User: The target is a bacterial acyl carrier protein.

Target sequence: MESLRELKDRIRTLVAEQLGLDVAEVDPEANILDDLGADSLDVVELVMILEDEFDIEVPDEAAEAMRTIADFERYVAKQVA

Starting antibody Fv: VH: EVQLVESGGGLVQPGGSLRLSCAASEFTLSSYEMSWVRQAPGKGLEWVSVIWPTGSTYYADSVKGRFTISRDNSKNTLYLQMNSLRAEDTGVYYCARGVPPPGLYWGQGTLVTVSS VL: DIQMTQSPSSLSASVGDRVTITCQASQDIDDFLNWYQQKPGKAPKLLIFDATKLQTGVPSRFSASGSGTDFTFTISSLQPEDIATYYCHQDLGHIWTFGQGTRLEIK

Computed backbone of the complex, before any changes:
């Protein structure tokens, strides 16, 4: 089983790649739209990437309720842990 | 407003069966982790079972093989089929929505009494 | 499975007192810990999620801290309406585990 730290590192790397950021710029408590500059298409694509990488489902309604990288990290960790 | 309403509780003899329902409103039930949690009279909270959007299900050891969680997405309703009921299954059964955040929305519960 | 040990199991305090409740997890759960208030005949009410985050509408006298295995919940100045049972809850992974509960009474 992958450690929780390793899982978070993978997710932050995927987010950085999707948003064109350095991984050091990915503050997990920052708002994806307001603080990190993502638009709604970026969020949709991020969700698809996470679904493929971790073999999980993140329905659109649930994704809309998640605002920070930490929100996604907690969601994914609960599915795979 | 988000609401969860449980039903189907009642008095049943040991070895009997009941099916609990949890009707969801103002959100799509299949989009969320959904759990059953129970509470015996005067006791603490005990998690029972969960179903994830993927359809994956998990159970507490105390109910494995006897209880089945399911959902009907067309009715936006969660179910708990309880078979081979025992006295220790007596309690109030709540449905609760998971992240985000976990356990923000709960129903008001339905009482299950297993007694001879 | 992850076990949650909550203490004390009951306590009695006066209005205005600072109240502290603790939970210990049997393994590292990072910040996957939540605190609920439950009054008799009611469903649990979420007060704090993700170890430290105050749920909207919850009075600021409630707070919590901790990460990993040791978690603390605090009421800074106890009010009469805070009489309830309090539960910690871990939600790492597929299953939920609750602490045994702390019954809080006013002297």
């Amino acid at each position: 089983m992958e450690s929780l730290r390793e899982l978070k590192d993978r997710i932050r790397t995927l987010v950085a790649e999707q948003l064109g950021l350095d991984v050091a710029e990915v503050d997990p408590e920052a708002n994806i739209l307001d603080d990190l500059g993502a638009d709604s298409l970026d969020v949709v694509e991020l969700v698809m990437i996470l679904e493929d990488e971790f073999d999980i489902e993140v329905p659109d309604e649930a994704a809309e309720a998640m605002r920070t990288i930490a929100d996604f990290e907690r969601y994914v960790a609960k599915q795979v842990a | 407003e988000v609401q969860l309403v449980e039903s189907g509780g009642g008095l049943v003899q040991p070895g009997g069966s009941l099916r609990l329902s949890c009707a969801a409103s103002e959100f799509t039930l299949s989009s969320y982790e959904m759990s059953w949690v129970r509470q015996a009279p005067g006791k603490g909270l005990e998690w029972v079972s969960v179903i994830w959007p993927t359809g994956s299900t998990y159970y507490a050891d105390s109910v494995k093989g006897r209880f089945t969680i399911s959902r009907d997405n067309s009715k936006n309703t969660l179910y708990l089929q309880m078979n081979s009921l025992r006295a220790e299954d007596t309690g109030v059964y709540y449905c609760a929505r998971g992240v985000p955040p976990p356990g923000l929305y709960w129903g008001q519960g339905t009482l299950v009494t297993v007694s001879s | 499975d992850i076990q949650m040990t909550q203490s004390p199991s009951s306590l009695s305090a006066s209005v205005g007192d600072r109240v502290t409740i603790t939970c210990q997890a049997s393994q590292d759960i990072d910040d996957f810990l939540n605190w609920y208030q439950q009054k008799p005949g009611k469903a649990p009410k979420l007060l704090i999620f993700d170890a430290t985050k105050l749920q909207t509408g919850v009075p600021s006298r409630f707070s919590a801290s901790g990460s990993g295995t040791d978690f603390t919940f605090t009421i800074s100045s106890l009010q009469p309406e805070d009489i309830a049972t309090y539960y910690c809850h871990q939600d790492l992974g597929h299953i939920w585990t609750f602490g045994q509960g702390t019954r809080l009474e006013i002297k």

Reply: The structures here are predictions, and every change in binding is a computer model's assessment of them rather than a measurement.

User: The first round is L:G93A, with H: and L: marking the heavy and light chains, each numbered sequentially, and target residues unprefixed. L:Gly93, in CDR-L3, only grazes Lys78 and Ala81. What does a methyl group do?

Reply: It is predicted to weaken binding, and the model cannot place the antibody reliably. The loop may need a backbone shape that glycine allows, or lack room for a side chain. The starting sequence remains the working design.

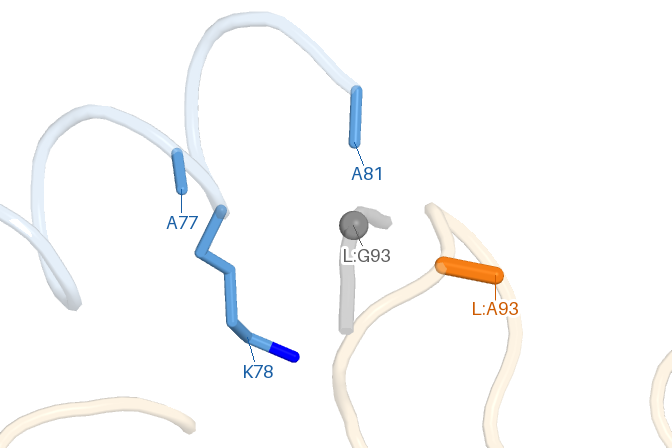
L:G93A near Ala77, Lys78 and Ala81, with the old side chain gray, the new one orange and target residues blue. Dashes in these pictures mark polar contacts in a single prediction; some don't hold up in repeat predictions, and the text doesn't count them.

User: What about H:W52Q? H:Trp52, in CDR-H2, rests against Lys78 and Gln79.

Reply: Predicted binding is about the same, and the edit is not kept. Glutamine only brushes those residues. Contacts shift elsewhere, with H:Pro101 reaching Asp71 and H:Val99 leaving Tyr75, so a small rearrangement may offset the missing ring.

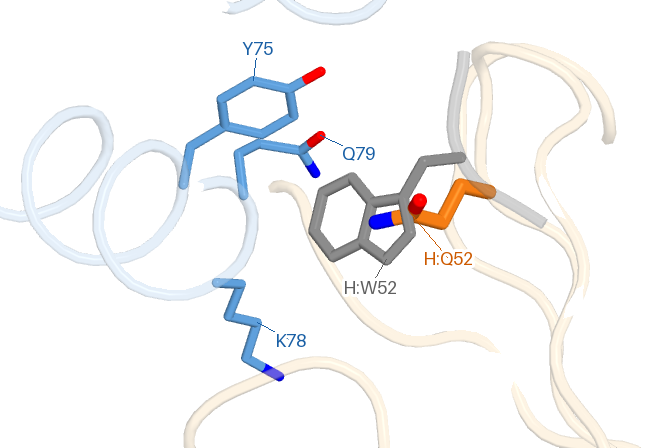
H:W52Q with Tyr75, Lys78 and Gln79.

User: Next is H:F27L, in CDR-H1, where the phenylalanine hardly reaches Glu61.

Reply: Predicted affinity rises, and this becomes the working design. Leucine makes no lasting target contact, but its neighbors change partners. H:Thr28 loses its hydrogen bonds to Glu61, H:Ser31 leaves Pro59 to pack against Glu61 and hydrogen-bond to its backbone, and H:Tyr32 meets Ala65. The benefit probably comes indirectly, from how the loop settles.

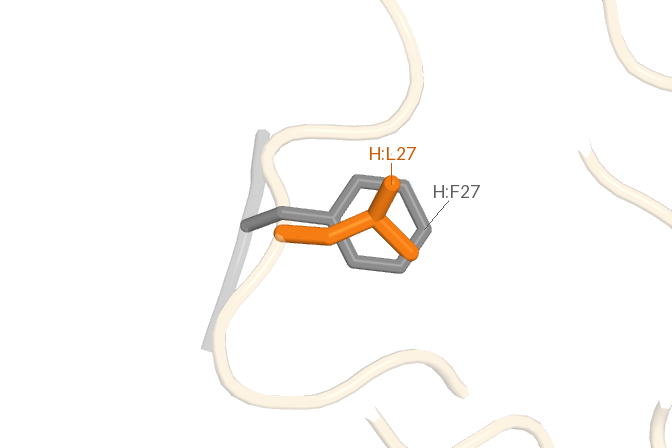
H:F27L, with the old binder laid onto the new pose and no target residue close enough to draw.

User: L:Gly93 now makes a backbone hydrogen bond to Lys78. How does L:G93V fare?

Reply: Predicted binding is far weaker, with no dependable arrangement of the complex. A branched side chain may distort the backbone that supplies that bond. Glycine stays.

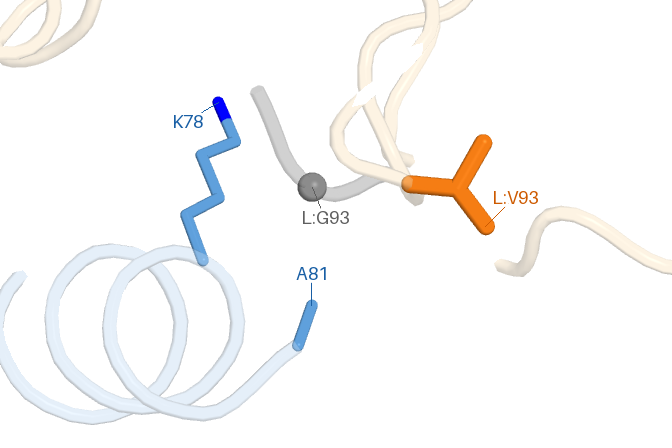
L:G93V beside Lys78 and Ala81.

User: H:Pro53, in CDR-H2, lies against Pro59 and Ala62. What happens with H:P53G?

Reply: The edit is predicted to destabilize the complex greatly and is dropped. The binding geometry becomes uncertain. Proline offers a compact nonpolar surface and a stiff backbone, and losing either could explain the result.

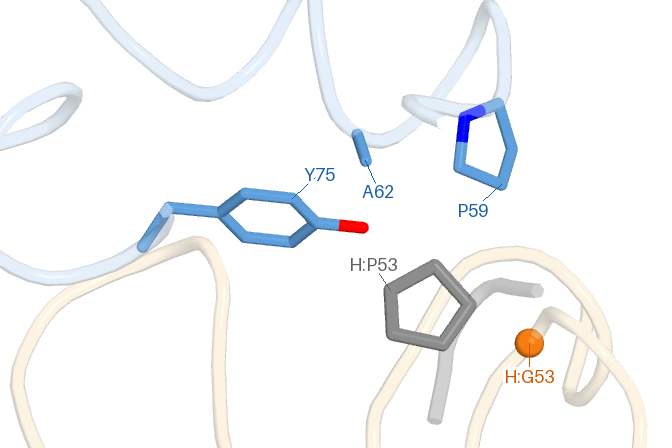
H:P53G with Pro59, Ala62 and Tyr75.

User: And L:D31S? This CDR-L1 aspartate forms a salt bridge with Lys8.

Reply: Predicted affinity falls, so aspartate stays. Serine makes only glancing contact with Lys8. Being short and neutral, it likely cannot replace the attraction between opposite charges.

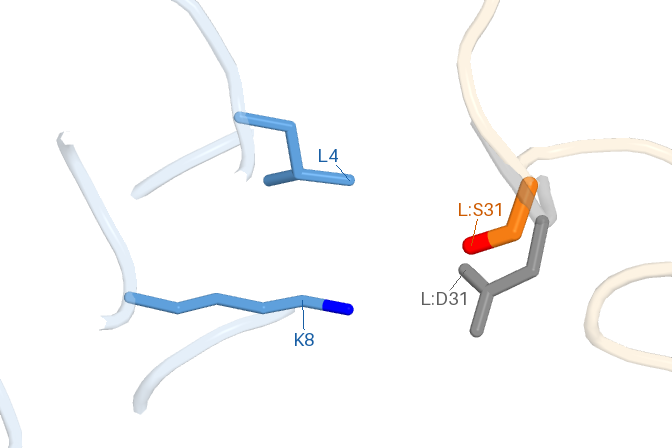
L:D31S near Leu4 and Lys8.

User: L:G93E puts an acid where glycine's backbone bonds to Lys78. What follows?

Reply: This variant is predicted to bind more weakly and is set aside. Glutamate just skims Lys78 and Ala81, with neither the backbone bond nor a salt bridge. A complementary charge apparently does not make up for losing glycine.

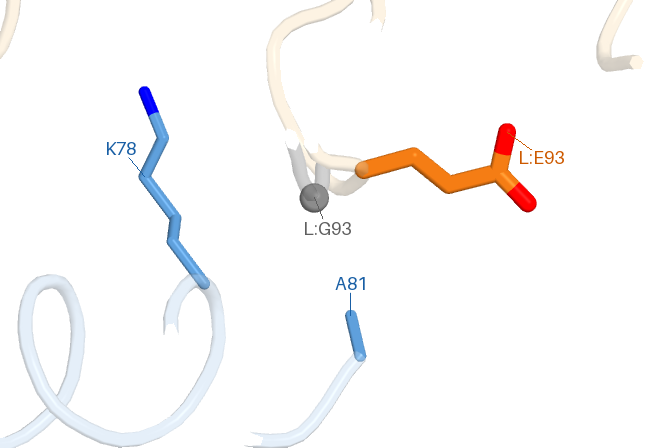
L:G93E beside Lys78 and Ala81.

User: How about L:G93N, replacing that same Lys78-bonded glycine?

Reply: Predicted affinity falls sharply, and no trustworthy pose emerges. Asparagine can often adopt glycine-like backbone angles, so this hints that space matters too, though side-chain size alone does not order the results here. Glycine is retained.

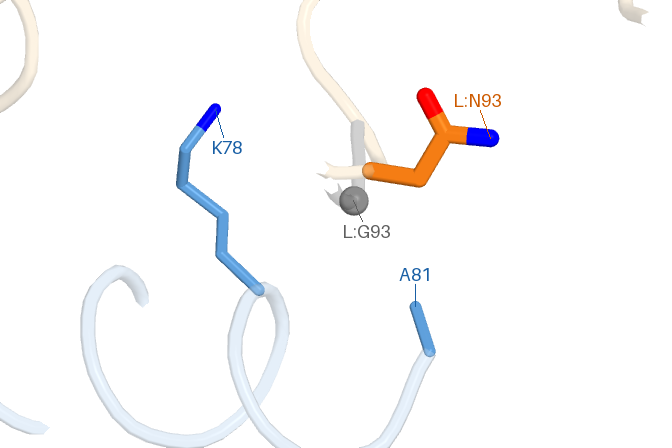
L:G93N with Lys78 and Ala81.

User: H:Ser31, in CDR-H1, touches Glu61 and hydrogen-bonds to its backbone. What does H:S31R do?

Reply: It is predicted to weaken binding and is not adopted. The model is unsure where the antibody sits. Although the nearby target surface is acidic, arginine may be too long to fit where serine reaches the backbone.

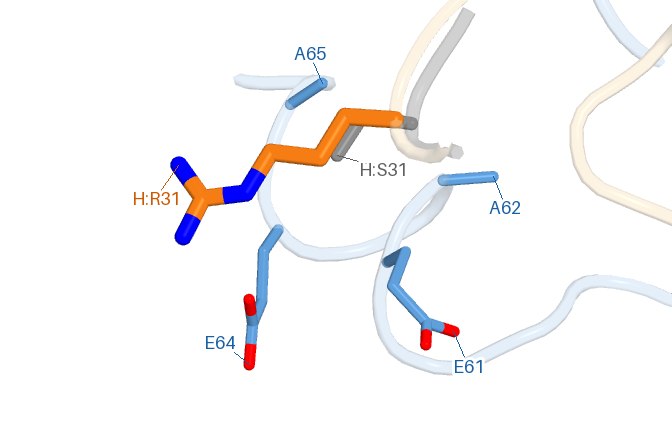
H:S31R among Glu61, Ala62, Glu64 and Ala65.

User: In the working design, H:Trp52 covers Tyr75, Lys78 and Gln79. What comes of H:W52G?

Reply: Predicted binding is much weaker, without a credible docked structure, so tryptophan stays. Glutamine was tolerated in the starting design, which suggests that the ring is not essential, but that removing the whole side chain leaves a gap or loosens the loop.

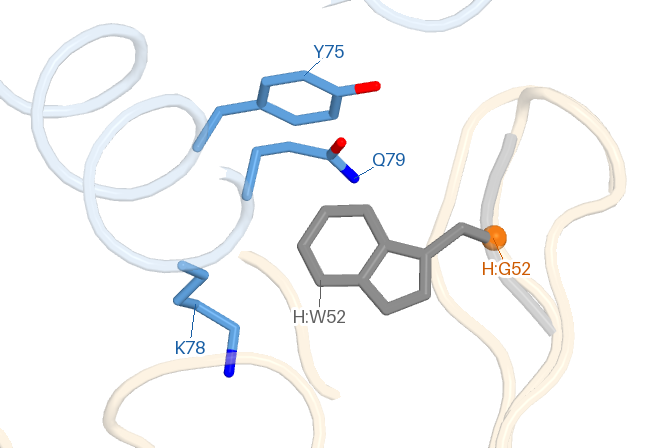
H:W52G laid onto the earlier design's pose, with Tyr75, Lys78 and Gln79.

User: Now H:P102A, in CDR-H3. The proline has only a marginal contact with Arg74.

Reply: The variant is predicted to bind far more weakly and is discarded. Its placement is unresolved. So slight a contact does not explain the loss, but the proline may hold CDR-H3 in shape.

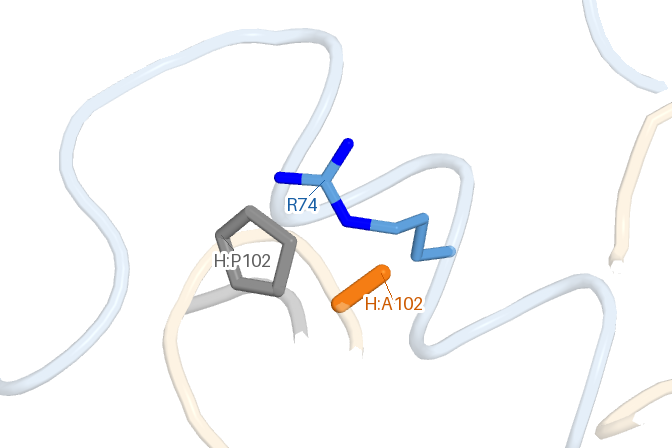
H:P102A laid onto the earlier design's pose, with Arg74.

User: L:Leu92, in CDR-L3, nestles against Leu4 and Ala81. What about L:L92E?

Reply: Predicted affinity drops steeply, and the model finds no convincing fit. Both partners are nonpolar, so a carboxylate would probably give up water without gaining a partner in return. Leucine stays.

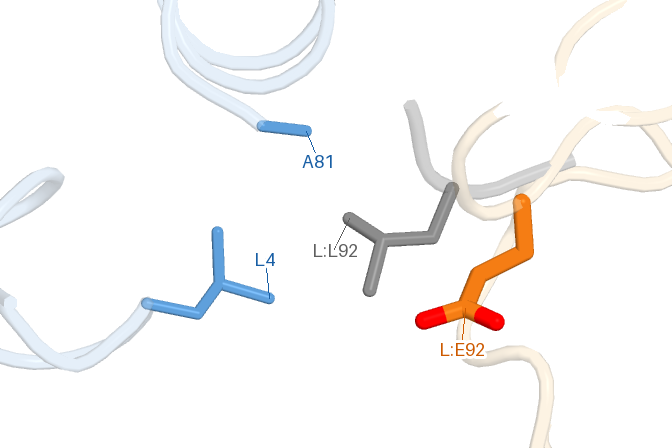
L:L92E with Leu4 and Ala81.

User: H:V99L enlarges a CDR-H3 residue that leans on Lys78. How does that go?

Reply: It is predicted to destabilize the complex, so valine remains. Leucine touches Arg74 and Tyr75 as well as Lys78, and L:Asp31 gains a salt bridge to Arg74. However, H:Ser31 loses its bond to the Glu61 backbone, H:Tyr32 leaves Ala65, and H:Pro53 leaves Ala62. The extra bulk may lever the heavy chain off that helix.

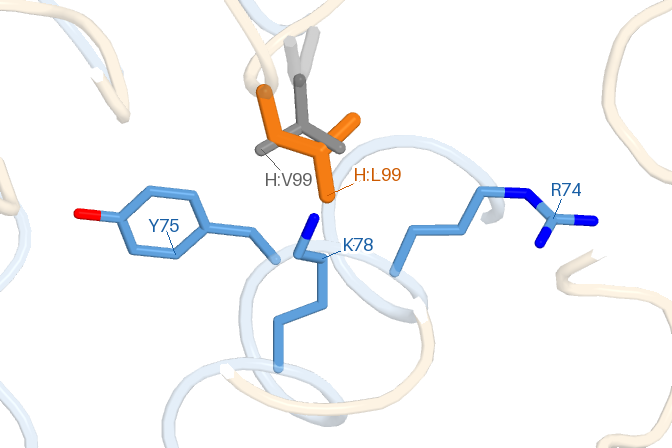
H:V99L against Arg74, Tyr75 and Lys78.

User: What does H:P53K do to the proline's seat on Pro59 and Ala62?

Reply: Predicted binding is far weaker, and the pose cannot be trusted. With both glycine and lysine faring badly, the site seems to favor proline's compact, rigid ring, which is kept.

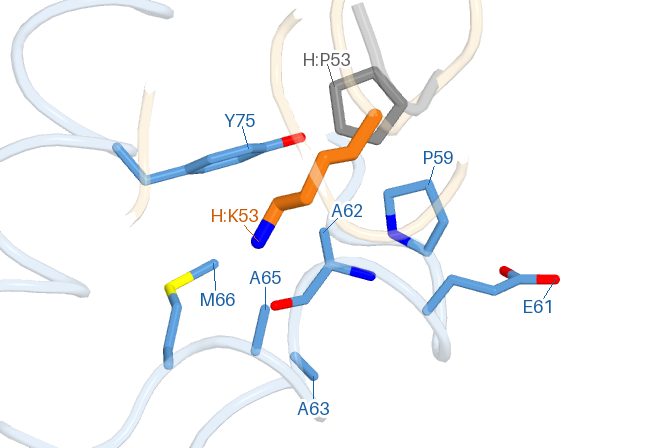
H:P53K laid onto the earlier design's pose, with Pro59, Glu61, Ala62, Ala63, Ala65, Met66 and Tyr75.

User: Next door in CDR-H2, H:Thr54 contacts Glu57 and Pro59. What is the result of H:T54D?

Reply: The edit is predicted to strengthen binding and joins H:F27L in the working design. Aspartate keeps both contacts and adds a hydrogen bond to Gln79, while H:Pro100 loses contact with Asp71. The new bond may outweigh the repulsion expected from the nearby Glu57.

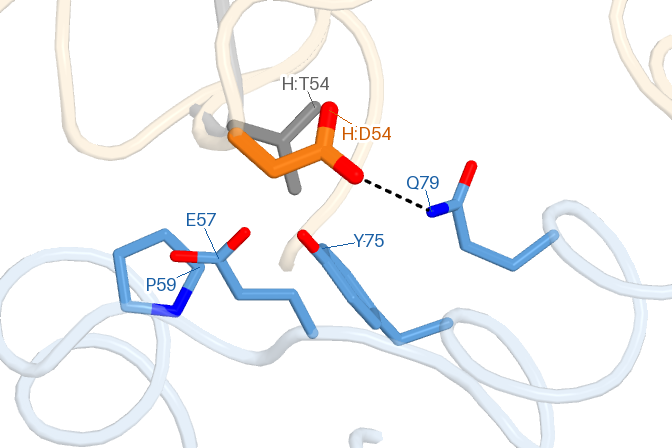
H:T54D with Glu57, Pro59, Tyr75 and Gln79.

User: H:Pro101, in CDR-H3, sits against Asp71. What happens with H:P101R?

Reply: This variant is predicted to bind more tightly and becomes the working design. Arginine has no persistent target contact, and L:Asp91 loses a salt bridge to Arg74, so the contacts do not explain the gain. A changed loop shape or longer-range attraction to the acidic target is possible.

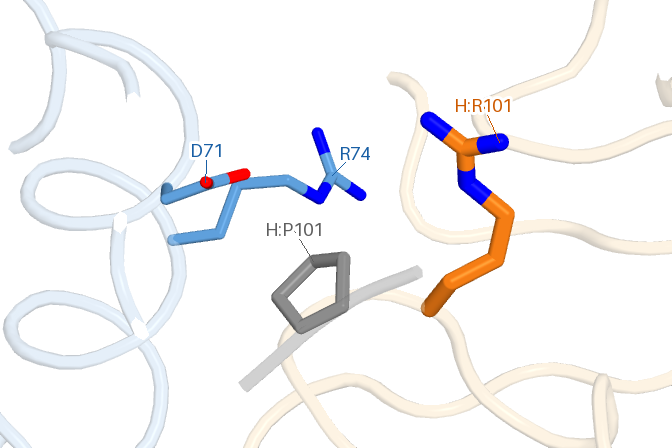
H:P101R near Asp71 and Arg74.

User: L:Asp50, in CDR-L2, packs against Arg74 and forms a salt bridge with it. How does L:D50F compare?

Reply: Predicted binding is weaker, and aspartate is kept. Phenylalanine still touches Arg74 but cannot pair with its charge, the likely cost. CDR-H1 also slips toward its starting arrangement: H:Thr28 bonds to Glu61 again, H:Ser31 trades its Glu61 backbone bond for contact with Pro59, and H:Tyr32 leaves Ala65.

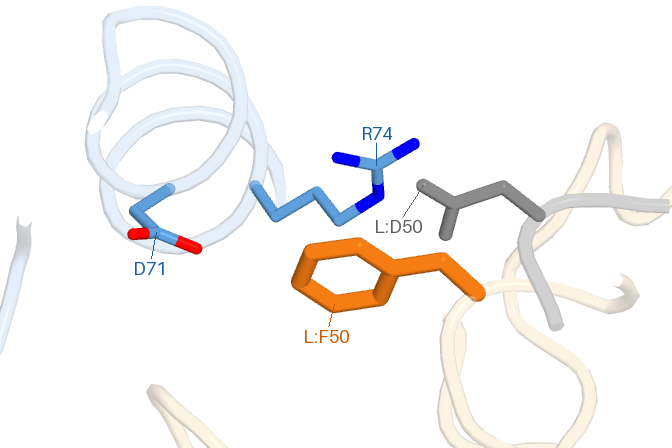
L:D50F with Asp71 and Arg74.

User: And H:P100D? This CDR-H3 proline lightly brushes Ala65 and Asp71.

Reply: It is predicted to weaken binding severely, leaving no well-defined complex, and is not kept. Aspartate may both relax the loop and bring a repelling charge near Asp71, and this round cannot separate the two effects.

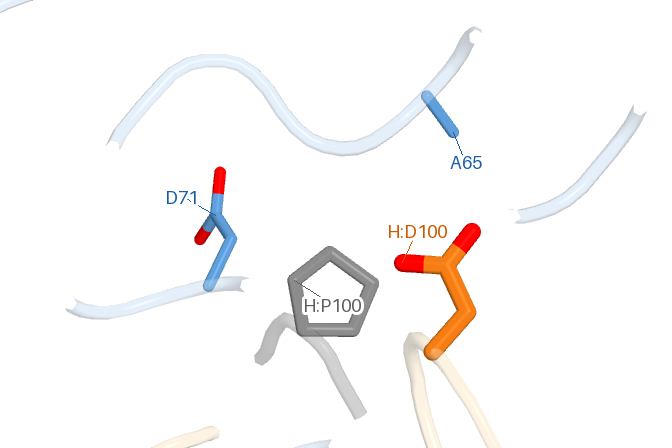
H:P100D with Ala65 and Asp71.

User: Which design comes out best overall?

Reply: The one carrying H:F27L, H:T54D and H:P101R. Its predicted binding is far stronger than that of the starting design, although the modelled interface is only moderately certain.

Final sequence: VH: EVQLVESGGGLVQPGGSLRLSCAASELTLSSYEMSWVRQAPGKGLEWVSVIWPDGSTYYADSVKGRFTISRDNSKNTLYLQMNSLRAEDTGVYYCARGVPRPGLYWGQGTLVTVSS VL: DIQMTQSPSSLSASVGDRVTITCQASQDIDDFLNWYQQKPGKAPKLLIFDATKLQTGVPSRFSASGSGTDFTFTISSLQPEDIATYYCHQDLGHIWTFGQGTRLEIK

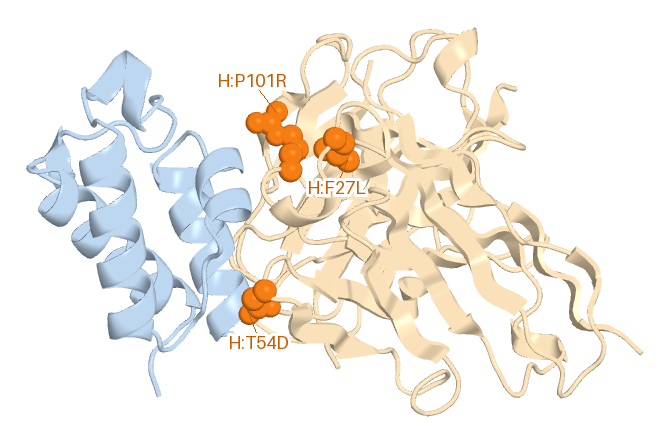
The whole final complex, with the target pale blue, the binder pale orange and side chains that differ from the start as orange spheres.

User: What does this target want from a binder?

Reply: The predictions favor acidic side chains facing its basic helical residues. L:Asp31 pairs with Lys8 and Arg74, and L:Asp50 with Arg74, and a neutral replacement at either lowers predicted affinity. H:Glu33 and L:Asp91 pair with Lys78, and L:Asp28 and L:Asp30 with Arg5, though no edit tests these.

Around the salt bridges, they favor closely fitted packing: nonpolar L:Leu92 on Leu4 and Ala81, compact H:Val99 on Tyr75 and Lys78, rigid H:Pro53 on Pro59 and Ala62, and a substantial side chain at H:52. Small residues suit the backbone-bonding sites, with H:Ser31 at Glu61 and L:Gly93 at Lys78.

Leucine at H:27 and arginine at H:101 seem to help indirectly. Aspartate is favored at H:54, though its bond to Gln79 does not persist in the final model.

The predictions argue against adding a side chain at L:93, enlarging H:Ser31 or H:Val99, charging L:Leu92, stripping H:52 to glycine, or replacing the prolines at H:53, H:100 and H:102. A nearby opposite charge does not appear sufficient reason for an edit when the side chain may not fit.